Binding the strand and loop surface of a Thermofilum PRC-barrel protein

A surface that mixes hydrocarbon with charge poses a problem for a binder, which must cover the nonpolar groups without taking water from polar groups it cannot pair. The site on this PRC-barrel domain-containing protein from Thermofilum was such a surface, with aliphatic strand residues lying among loops that carried aromatic rings, prolines, acids and arginines. All structures and changes in binding described here were computed, and none was measured.

Target sequence: MEITASSVIGKPVYDASAVKVGEVKDLVLNPSTGEAFLVIQSRESEKRVPIAQAVIGEIVLLSEHSSRSCPNCGFGRVPADANYCPRCGHPLTHPLQVGQG

Starting minibinder, 92 residues: GNERSIRRAIFKAYDQPKTYKKVKKLIKKAKKEDPNVIIILTFEIKQSKKSKNVAVSFLFAIMELAEEYGFKKVTFILERKGKYLIIETKLQ

Co-folded model of the target and the binder:
């Protein structure tokens, strides 16, 4: 689905626990990397969230983790901590975690 | 008047790959019977530390699937109901 800045600005933003965290203020693109970010305005601050961490409908829903691609089916929104791909079910290996207490 | 059929389904989505396959089969059949069908899917997802992020990822997969089958608009409503996240999605 196509996403335009005018279509997302003003949408309420919720985290994965369904708590409202702000509203979309803007959509920005880094032309050097091709990365796109939602600019989210809360009462006291604004923050940038990679668009890859958001599901955009009538509201915006944020993921709590970065995503990676499934090596079996190519789905690009797999949570980094997932044990299986939610689209195809392929088992996933986790990177070695060191120093996380 | 009404010229579009409406198909509704409810899924307890603790096995997202199985649910994805069921949704794909439902979409395929519904679109074959009525190319202008409206589909309303309700997903009930029990929240835990590990299942929260998978729920968001699963919704991405459903939106990709809707685009694949020619739906022009996907809307969703999110509701927290105790330990459950309820996601109602409308494909048009």
């Amino acid at each position: 689905m196509e996403i335009t800045a005018s279509s997302v600005i003003g949408k309420p933003v919720y985290d994965a626990s369904a708590v409202k965290v702000g509203e979309v203020k803007d959509l920005v693109l880094n032309p050097s990397t091709g990365e796109a970010f939602l600019v989210i305005q809360s009462r006291e601050s604004e923050k940038r969230v990679p668009i890859a961490q958001a599901v955009i409908g009538e509201i915006v829903l944020l993921s709590e983790h970065s995503s990676r691609s499934c090596p079996n089916c190519g789905f690009g929104r797999v949570p980094a901590d997932a044990n299986y791909c939610p689209r195809c079910g392929h088992p996933l290996t986790h990177p070695l975690q060191v120093g996380q207490g | 008047g009404n010229e579009r059929s409406i198909r509704r389904a409810i899924f307890k989505a603790y096995d997202q790959p199985k649910t994805y396959k069921k949704v794909k089969k439902l979409i395929k059949k519904a679109k074959k019977e009525d190319p202008n069908v409206i589909i309303i899917l309700t997903f009930e997802i029990k929240q835990s530390k590990k299942s929260k992020n998978v729920a968001v990822s699963f919704l991405f997969a459903i939106m990709e699937l809707a685009e694949e089958y020619g739906f022009k608009k996907v809307t969703f409503i999110l509701e927290r109901k105790g330990k459950y996240l309820i996601i109602e999605t409308k494909l048009q």

The binder laid its second helix across the site, flanked by its first helix and third strand. A script chose the substitutions, and each variant was built on and compared with the best design so far.

1. The binder's tyrosine 20 was changed to tryptophan and serine 57 to tyrosine. Tyr20, in the first helix, had rested on the target's Arg87, while Ser57, in the second, had hydrogen-bonded to the backbone of target Arg77 and touched Pro79. Predicted affinity fell sharply, and the starting design was retained. No reliable binding arrangement emerged. A ring may not have fitted where serine approached the backbone, although either substitution could have been responsible.

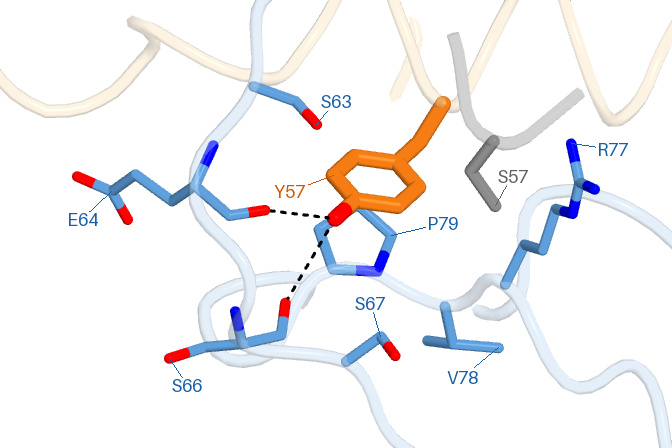
Serine 57 to tyrosine near target Arg77, Val78 and Pro79, with the old side chain gray, the new one orange and target residues blue. Here and below, any dashes link polar atoms that lie close in one sampled model; some don't hold up in repeat predictions, and the text doesn't count them.

2. Glutamate 67 of the binder's second helix, which only grazed the target's Met1, became aspartate. Predicted binding was essentially unchanged, and the substitution was not kept. The shorter acid had no lasting target contact, and binder Asn53 lost its hydrogen bond to the backbone of target Glu64. Position 67 apparently contributed little in this design.

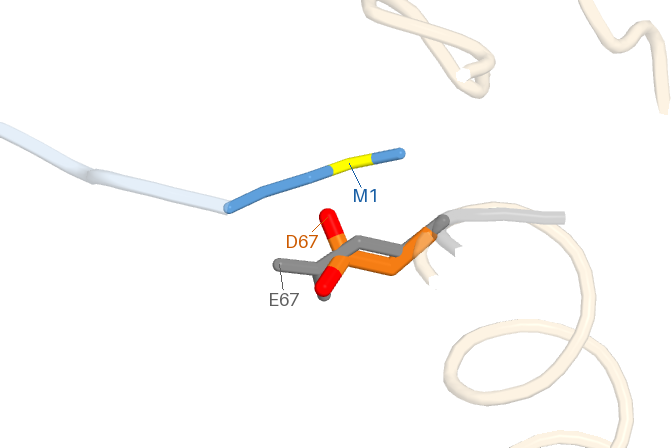
Glutamate 67 to aspartate beside target Met1.

3. In the same helix, alanine 61 was changed to methionine and glutamate 64 to glutamine. Ala61 had lain against the target's Phe75 and Arg87, and the binder's Glu64 had touched that phenylalanine and formed a salt bridge with that arginine. The variant was predicted to bind worse and was set aside. Its placement was uncertain, so crowding by methionine and loss of the charge both remained possible causes.

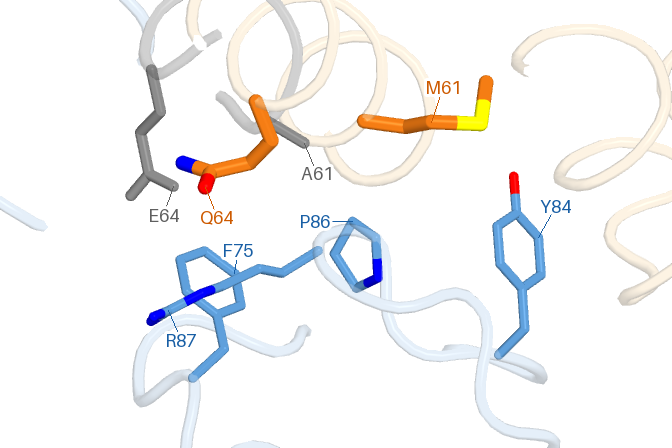
Alanine 61 to methionine and glutamate 64 to glutamine, with target Phe75, Pro86 and Arg87.

4. Lysine 52 became histidine and asparagine 53 became glutamine, early in the binder's second helix. Lys52 had hydrogen-bonded to target Ser17. Asn53 had lain against target Glu64, His65 and Pro79, hydrogen-bonding to the Glu64 backbone and to His65. The pair came out behind in the prediction and was dropped. No dependable complex was obtained. Hydrogen bonds are sensitive to reach, which both substitutions altered, but their effects could not be separated.

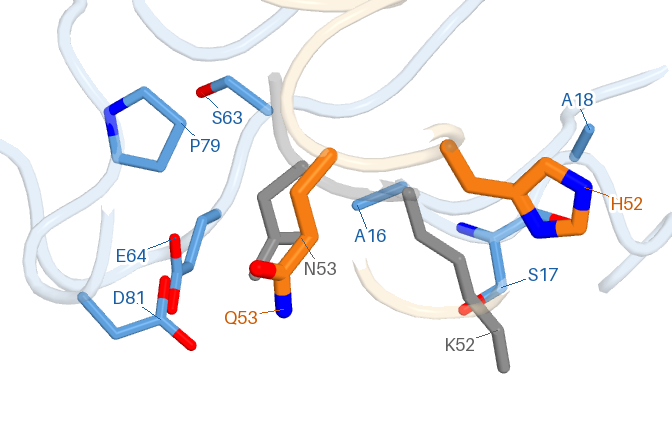
Lysine 52 to histidine and asparagine 53 to glutamine, with target Ser17, Glu64 and Pro79.

5. The binder's glutamine 47 was changed to glutamate and valine 56 to isoleucine. Gln47, in a loop, had brushed the target's Ala16 and Ser17, while Val56, in the second helix, sat among target Ala16, Leu61, Leu62 and Ser63. These substitutions were predicted to destabilize the complex and were not kept. The variant could not be placed with confidence. An extra carbon at 56 may have been too much, though the new charge was another candidate.

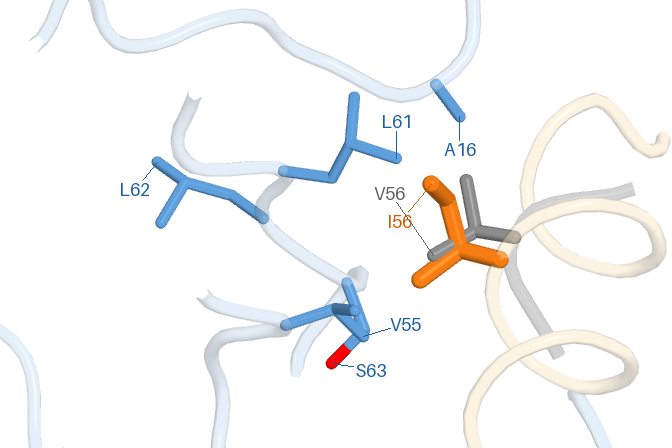
Valine 56 to isoleucine among target Ala16, Val55, Leu61, Leu62 and Ser63.

6. Binder valine 56, in that same niche, was next changed to phenylalanine, together with serine 48 to glycine at a loop position lacking steady target contact. The variant was predicted to bind much worse and was discarded. Again the arrangement was unresolved. Both enlargements at 56 were consistent with limited room, but neither was tested alone, and glycine could also have loosened the loop.

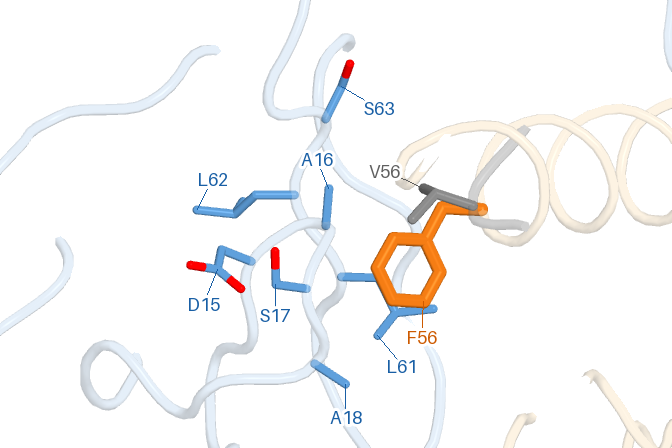
Valine 56 to phenylalanine near target Ala16, Leu61, Leu62 and Ser63.

7. Phenylalanine 60 of the binder's second helix, which lay against target Ala54, Val55, Phe75 and Arg77, was changed to glutamine. Predicted affinity rose, and this became the best design so far. Gln60 kept the contacts with Val55, Phe75 and Arg77 but not Ala54. Elsewhere, binder Val54 reached target Tyr84, and binder Val56 left target Leu62. A slimmer, neutral polar side chain may have suited a spot bordered by both hydrocarbon and an arginine.

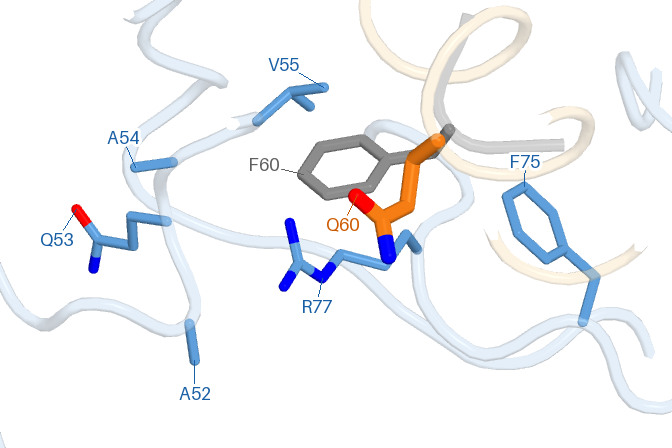
Phenylalanine 60 to glutamine, with target Ala54, Val55, Phe75 and Arg77.

8. Binder lysine 52 and valine 54 were each changed to methionine. Lys52 had touched target Ala16 and hydrogen-bonded to Ser17, and Val54 had rested on target Tyr84 and Pro86. The variant came out behind in the prediction, so neither was adopted. Met52 met target Ala16 and Leu61 without a hydrogen bond, and Met54 added target Pro79 and Ala82. Binder Gln16 lost a hydrogen bond to target Tyr84. The wider nonpolar contact perhaps failed to repay the lost polar interactions.

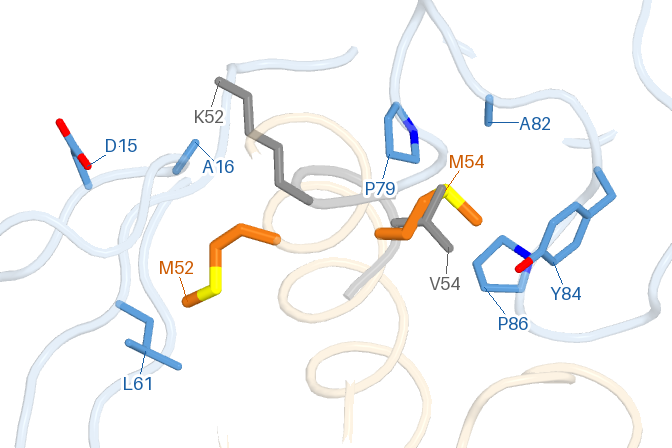
Lysine 52 and valine 54 to methionine, with target Ala16, Leu61, Pro79, Ala82, Tyr84 and Pro86.

9. In the binder's third strand, lysine 72, which barely reached target Met1, became tyrosine. The prediction showed no appreciable change in binding, and lysine was retained. The ring likewise only skimmed Met1, suggesting that this position was too peripheral for its chemistry to matter much.

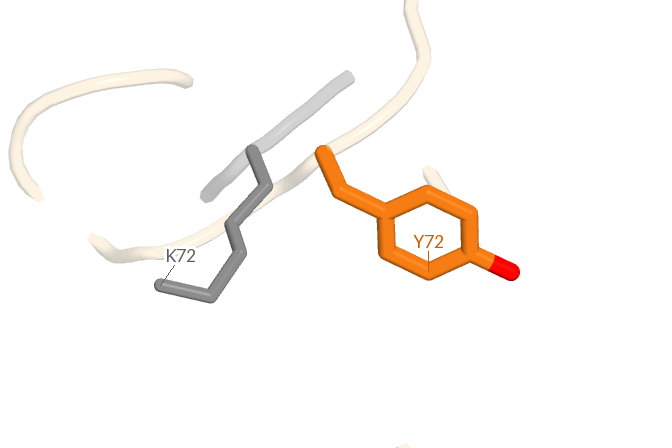
Lysine 72 to tyrosine, with no target residue near enough to be drawn.

10. Binder tyrosine 20, lying against target Arg87, was changed to methionine. This substitution alone was predicted to destabilize the complex greatly and was rejected. No trustworthy arrangement was found. A flexible thioether probably could not replace the flat phenolic ring against the target's loop. The earlier tryptophan variant suggested that aromaticity might not suffice either, although it had carried a second substitution.

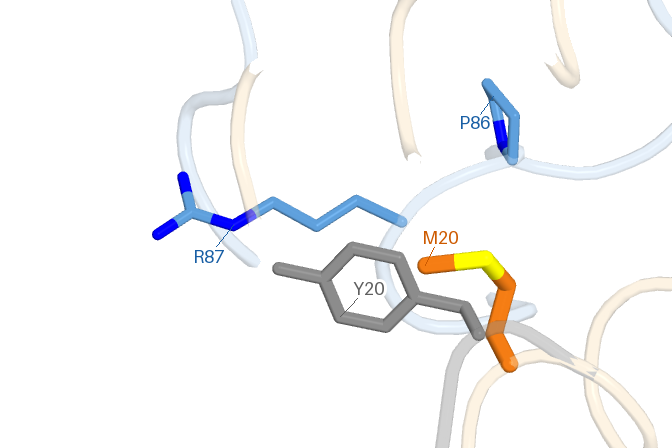
Tyrosine 20 to methionine beside target Pro86 and Arg87.

11. Phenylalanine 58 of the binder's second helix, in only light contact with target Pro86, became isoleucine. Predicted affinity fell steeply, and phenylalanine stayed. The variant had no well-defined position on the target. So slight a contact did not explain the loss, and the ring may have supported the binder's own fold.

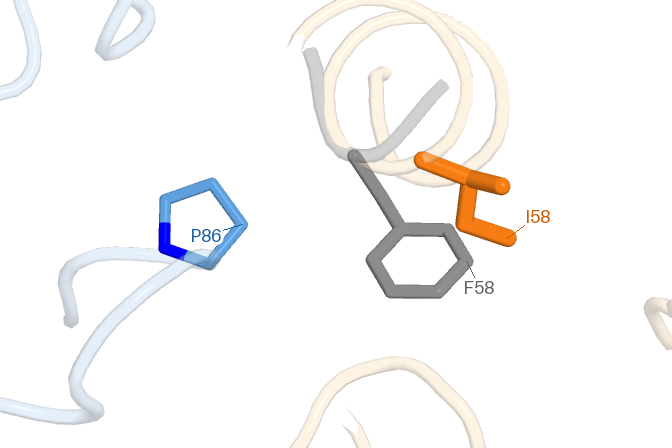
Phenylalanine 58 to isoleucine near target Pro86, with the variant overlaid on the earlier design's pose.

12. Binder lysine 52 was changed to tryptophan and valine 54 to isoleucine. The lysine had engaged target Ala16 and Ser17, and the valine target Tyr84 and Pro86. This variant was predicted to bind better and became the best design so far. Trp52 spread over target Tyr14, Asp15, Ala16 and Leu61 and hydrogen-bonded to the Leu62 backbone, whereas Ile54 merely grazed target Pro79. Binder Val56 exchanged target Ala16 for Val55, and binder Leu85 reached target Ala18. An indole offers both a broad face and a hydrogen-bond donor, a combination that histidine and methionine lacked. It was the likelier source of the gain, though it was never tested alone.

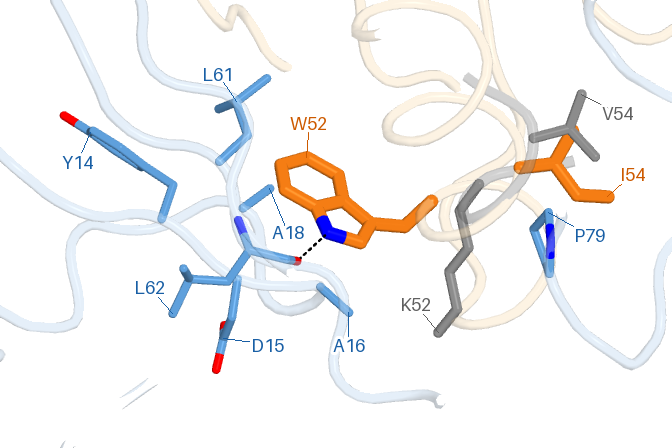
Lysine 52 to tryptophan and valine 54 to isoleucine, with target Tyr14, Asp15, Ala16, Leu61, Leu62 and Pro79.

13. Phenylalanine 11 became tyrosine and leucine 91 became isoleucine, in the binder's first and fourth strands. Neither had been in steady contact with the target. The pair came out ahead in the prediction and was carried forward. The new residues also stayed clear of the target, but binder Tyr20 moved from target Arg87 onto Tyr84, Cys85 and Pro86. Binder Glu64 lost its salt bridge to Arg87, and binder Met63 left target Val55. The benefit was presumably indirect, through a shift in how the binder sat, and could not be assigned to either substitution.

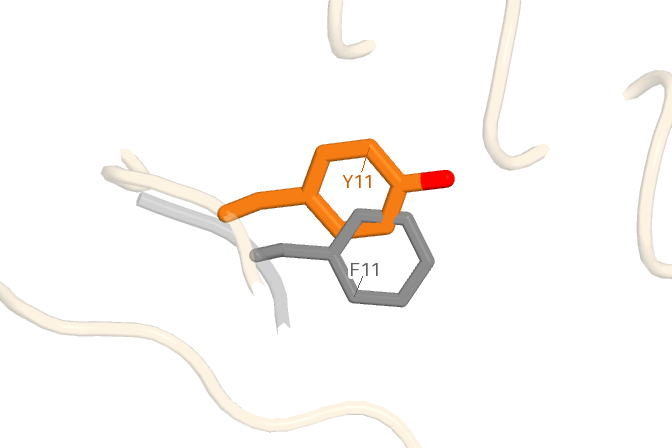
Phenylalanine 11 to tyrosine, with no target residue within drawing range.

14. The binder's glutamate 64, now touching only target Phe75, was changed to lysine, and leucine 78, which met target Tyr14 from the third strand, to glutamine. The variant was predicted to bind far worse and was abandoned. Its docking was unreliable. Lysine might have been repelled by target Arg87, or glutamine might have spoiled a nonpolar contact.

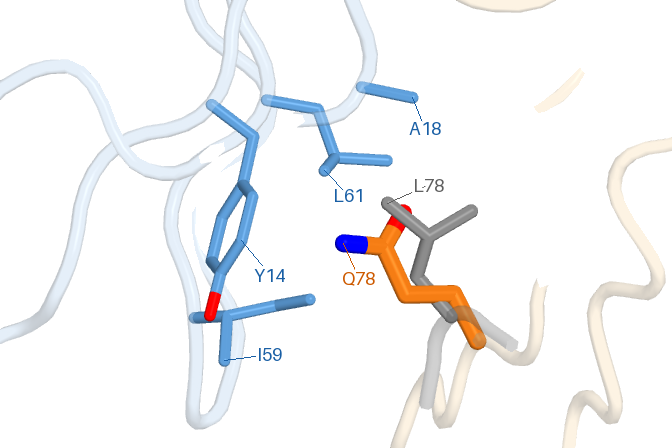
Leucine 78 to glutamine near target Tyr14, Ala18, Ile59 and Leu61, with the variant overlaid on the earlier design's pose.

15. Binder phenylalanine 58, by now resting on target Pro86, became methionine. Predicted affinity fell, and the ring was kept. Met58 still touched Pro86, but binder Tyr20 slipped from target Tyr84, Cys85 and Gly89 back toward Arg87. Together with the isoleucine result, this suggested that the ring helped position its neighbors in a way that hydrophobicity alone could not.

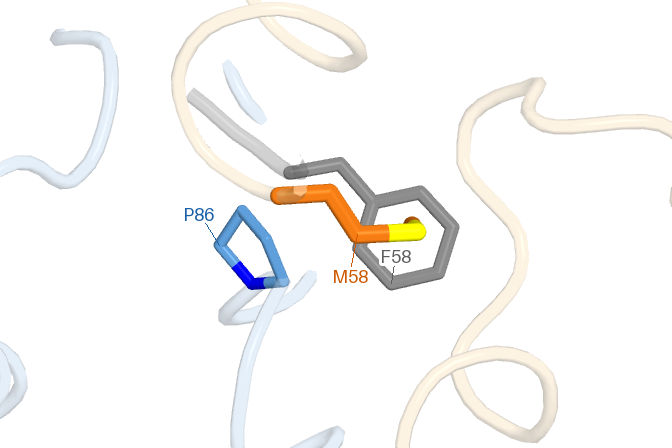
Phenylalanine 58 to methionine beside target Pro86.

16. In the binder's second helix, lysine 50 was changed to histidine and leucine 59 to arginine. They had touched target Asp81 and Val55, respectively. The variant came out far behind in the prediction and was not retained. No credible complex resulted. Forcing a charge against valine was a plausible cause, but removing a positive charge near the aspartate could have contributed.

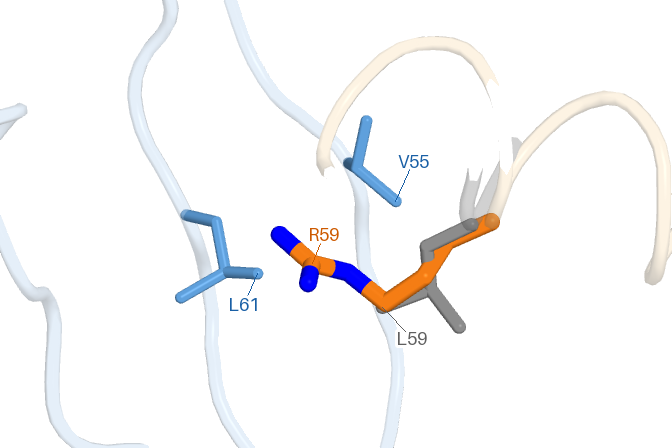
Leucine 59 to arginine, with target Val55 and Leu61.

17. Binder alanine 61, against target Phe75 and Arg87, became proline. The substitution was predicted to destabilize the complex, so alanine remained. Pro61 kept both contacts, and binder Ile54 gained target Pro79 and Ala82, but binder Tyr20 left target Tyr84 and Cys85 for Arg87. Proline lacks the backbone NH that a helix needs and may have distorted the binding face.

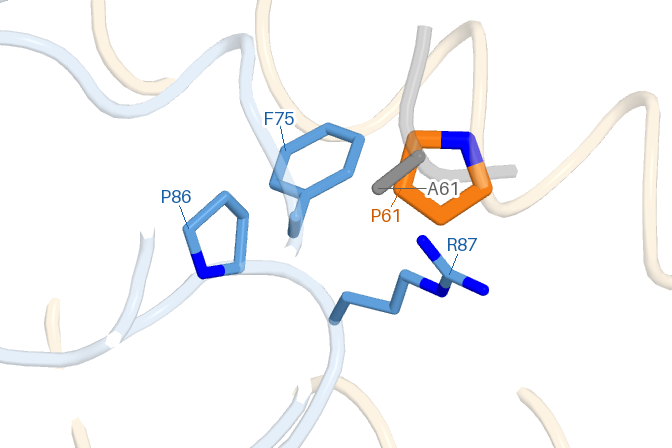
Alanine 61 to proline, with target Phe75, Pro86 and Arg87.

18. Binder glutamine 60, which lay against target Phe75 and Arg77, was changed to arginine. Predicted affinity dropped greatly, and glutamine was retained. The variant found no convincing placement. A long, positive side chain beside Arg77 probably brought repulsion or crowding that the smaller, neutral amide avoided.

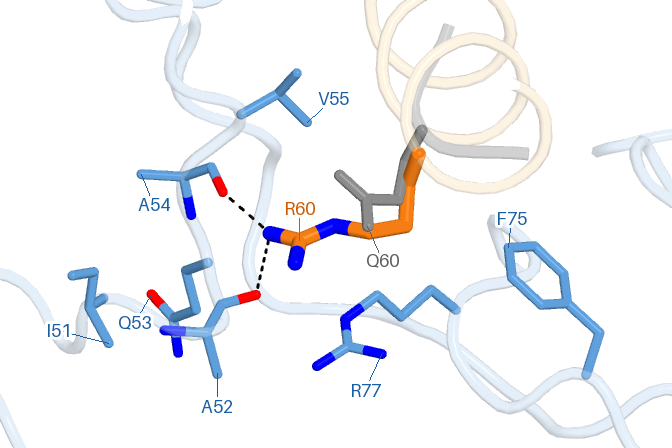
Glutamine 60 to arginine, with target Ala54, Val55, Phe75 and Arg77.

19. Binder asparagine 53, which touched target Glu64 and hydrogen-bonded to its backbone, became histidine. The variant was predicted to bind much worse and was set aside. His53 instead hydrogen-bonded to the target's Ser63 backbone and His65 and touched Pro79. Binder Glu64 regained its salt bridge with target Arg87, but binder Tyr20 left target Tyr84, Cys85 and Pro86. As the glutamine variant had hinted, a larger residue here may have displaced the helix, at a cost that new polar contacts did not cover.

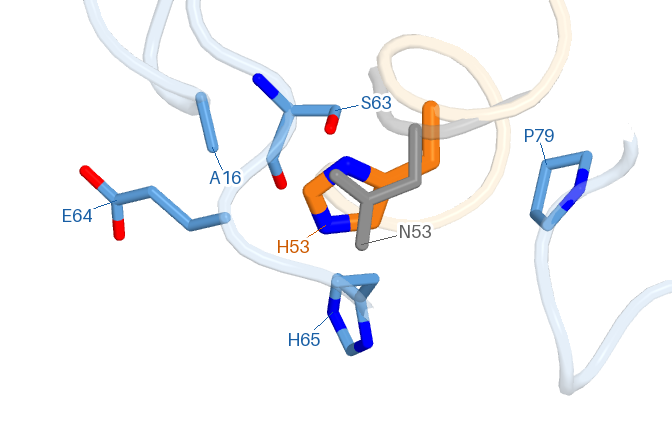
Asparagine 53 to histidine, with target Ser63, Glu64, His65 and Pro79.

The best design overall was variant 13, which carried Tyr11, Trp52, Ile54, Gln60 and Ile91. It was predicted to bind far better than the starting design, and its interface was modelled with confidence.

Final sequence: GNERSIRRAIYKAYDQPKTYKKVKKLIKKAKKEDPNVIIILTFEIKQSKKSWNIAVSFLQAIMELAEEYGFKKVTFILERKGKYLIIETKIQ

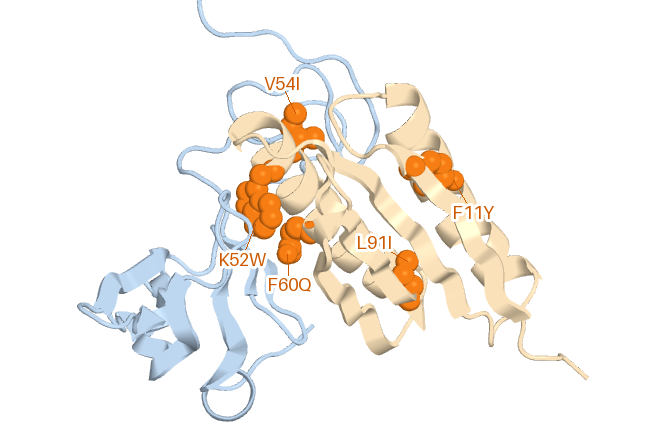
The final complex, with the target pale blue, the binder pale orange and side chains that differ from the start as orange spheres.

The predictions favored an interface carried by the binder's second helix. Its preferred residues were tryptophan at 52, covering the target's Tyr14 to Ala16 and Leu61 and bonding to the Leu62 backbone, asparagine at 53 for the backbone of target Glu64, and neutral glutamine at 60 beside target Phe75 and Arg77. Compact Val56, Ser57 and Ala61 and nonpolar Leu59 also appeared suitable, although that evidence came mostly from paired substitutions. The predictions further favored binder Tyr20 and Phe58 against the target's loop around Pro86. In the third strand, binder Phe76, which was never varied, and Leu78 covered nonpolar target residues, while binder Glu68 in the helix supplied the final salt bridge to target Arg87.

The predictions disfavored replacing the rings at binder positions 20 and 58 with nonaromatic side chains, enlarging 53, and placing arginine at 60 or proline at 61. Less certainly, they argued against bulk at 56 and 57 and positive charge at 59 and 64. Added contacts were not enough to improve predicted binding, particularly when they came with the binder's Tyr20 moving off the target's Tyr84 and Cys85.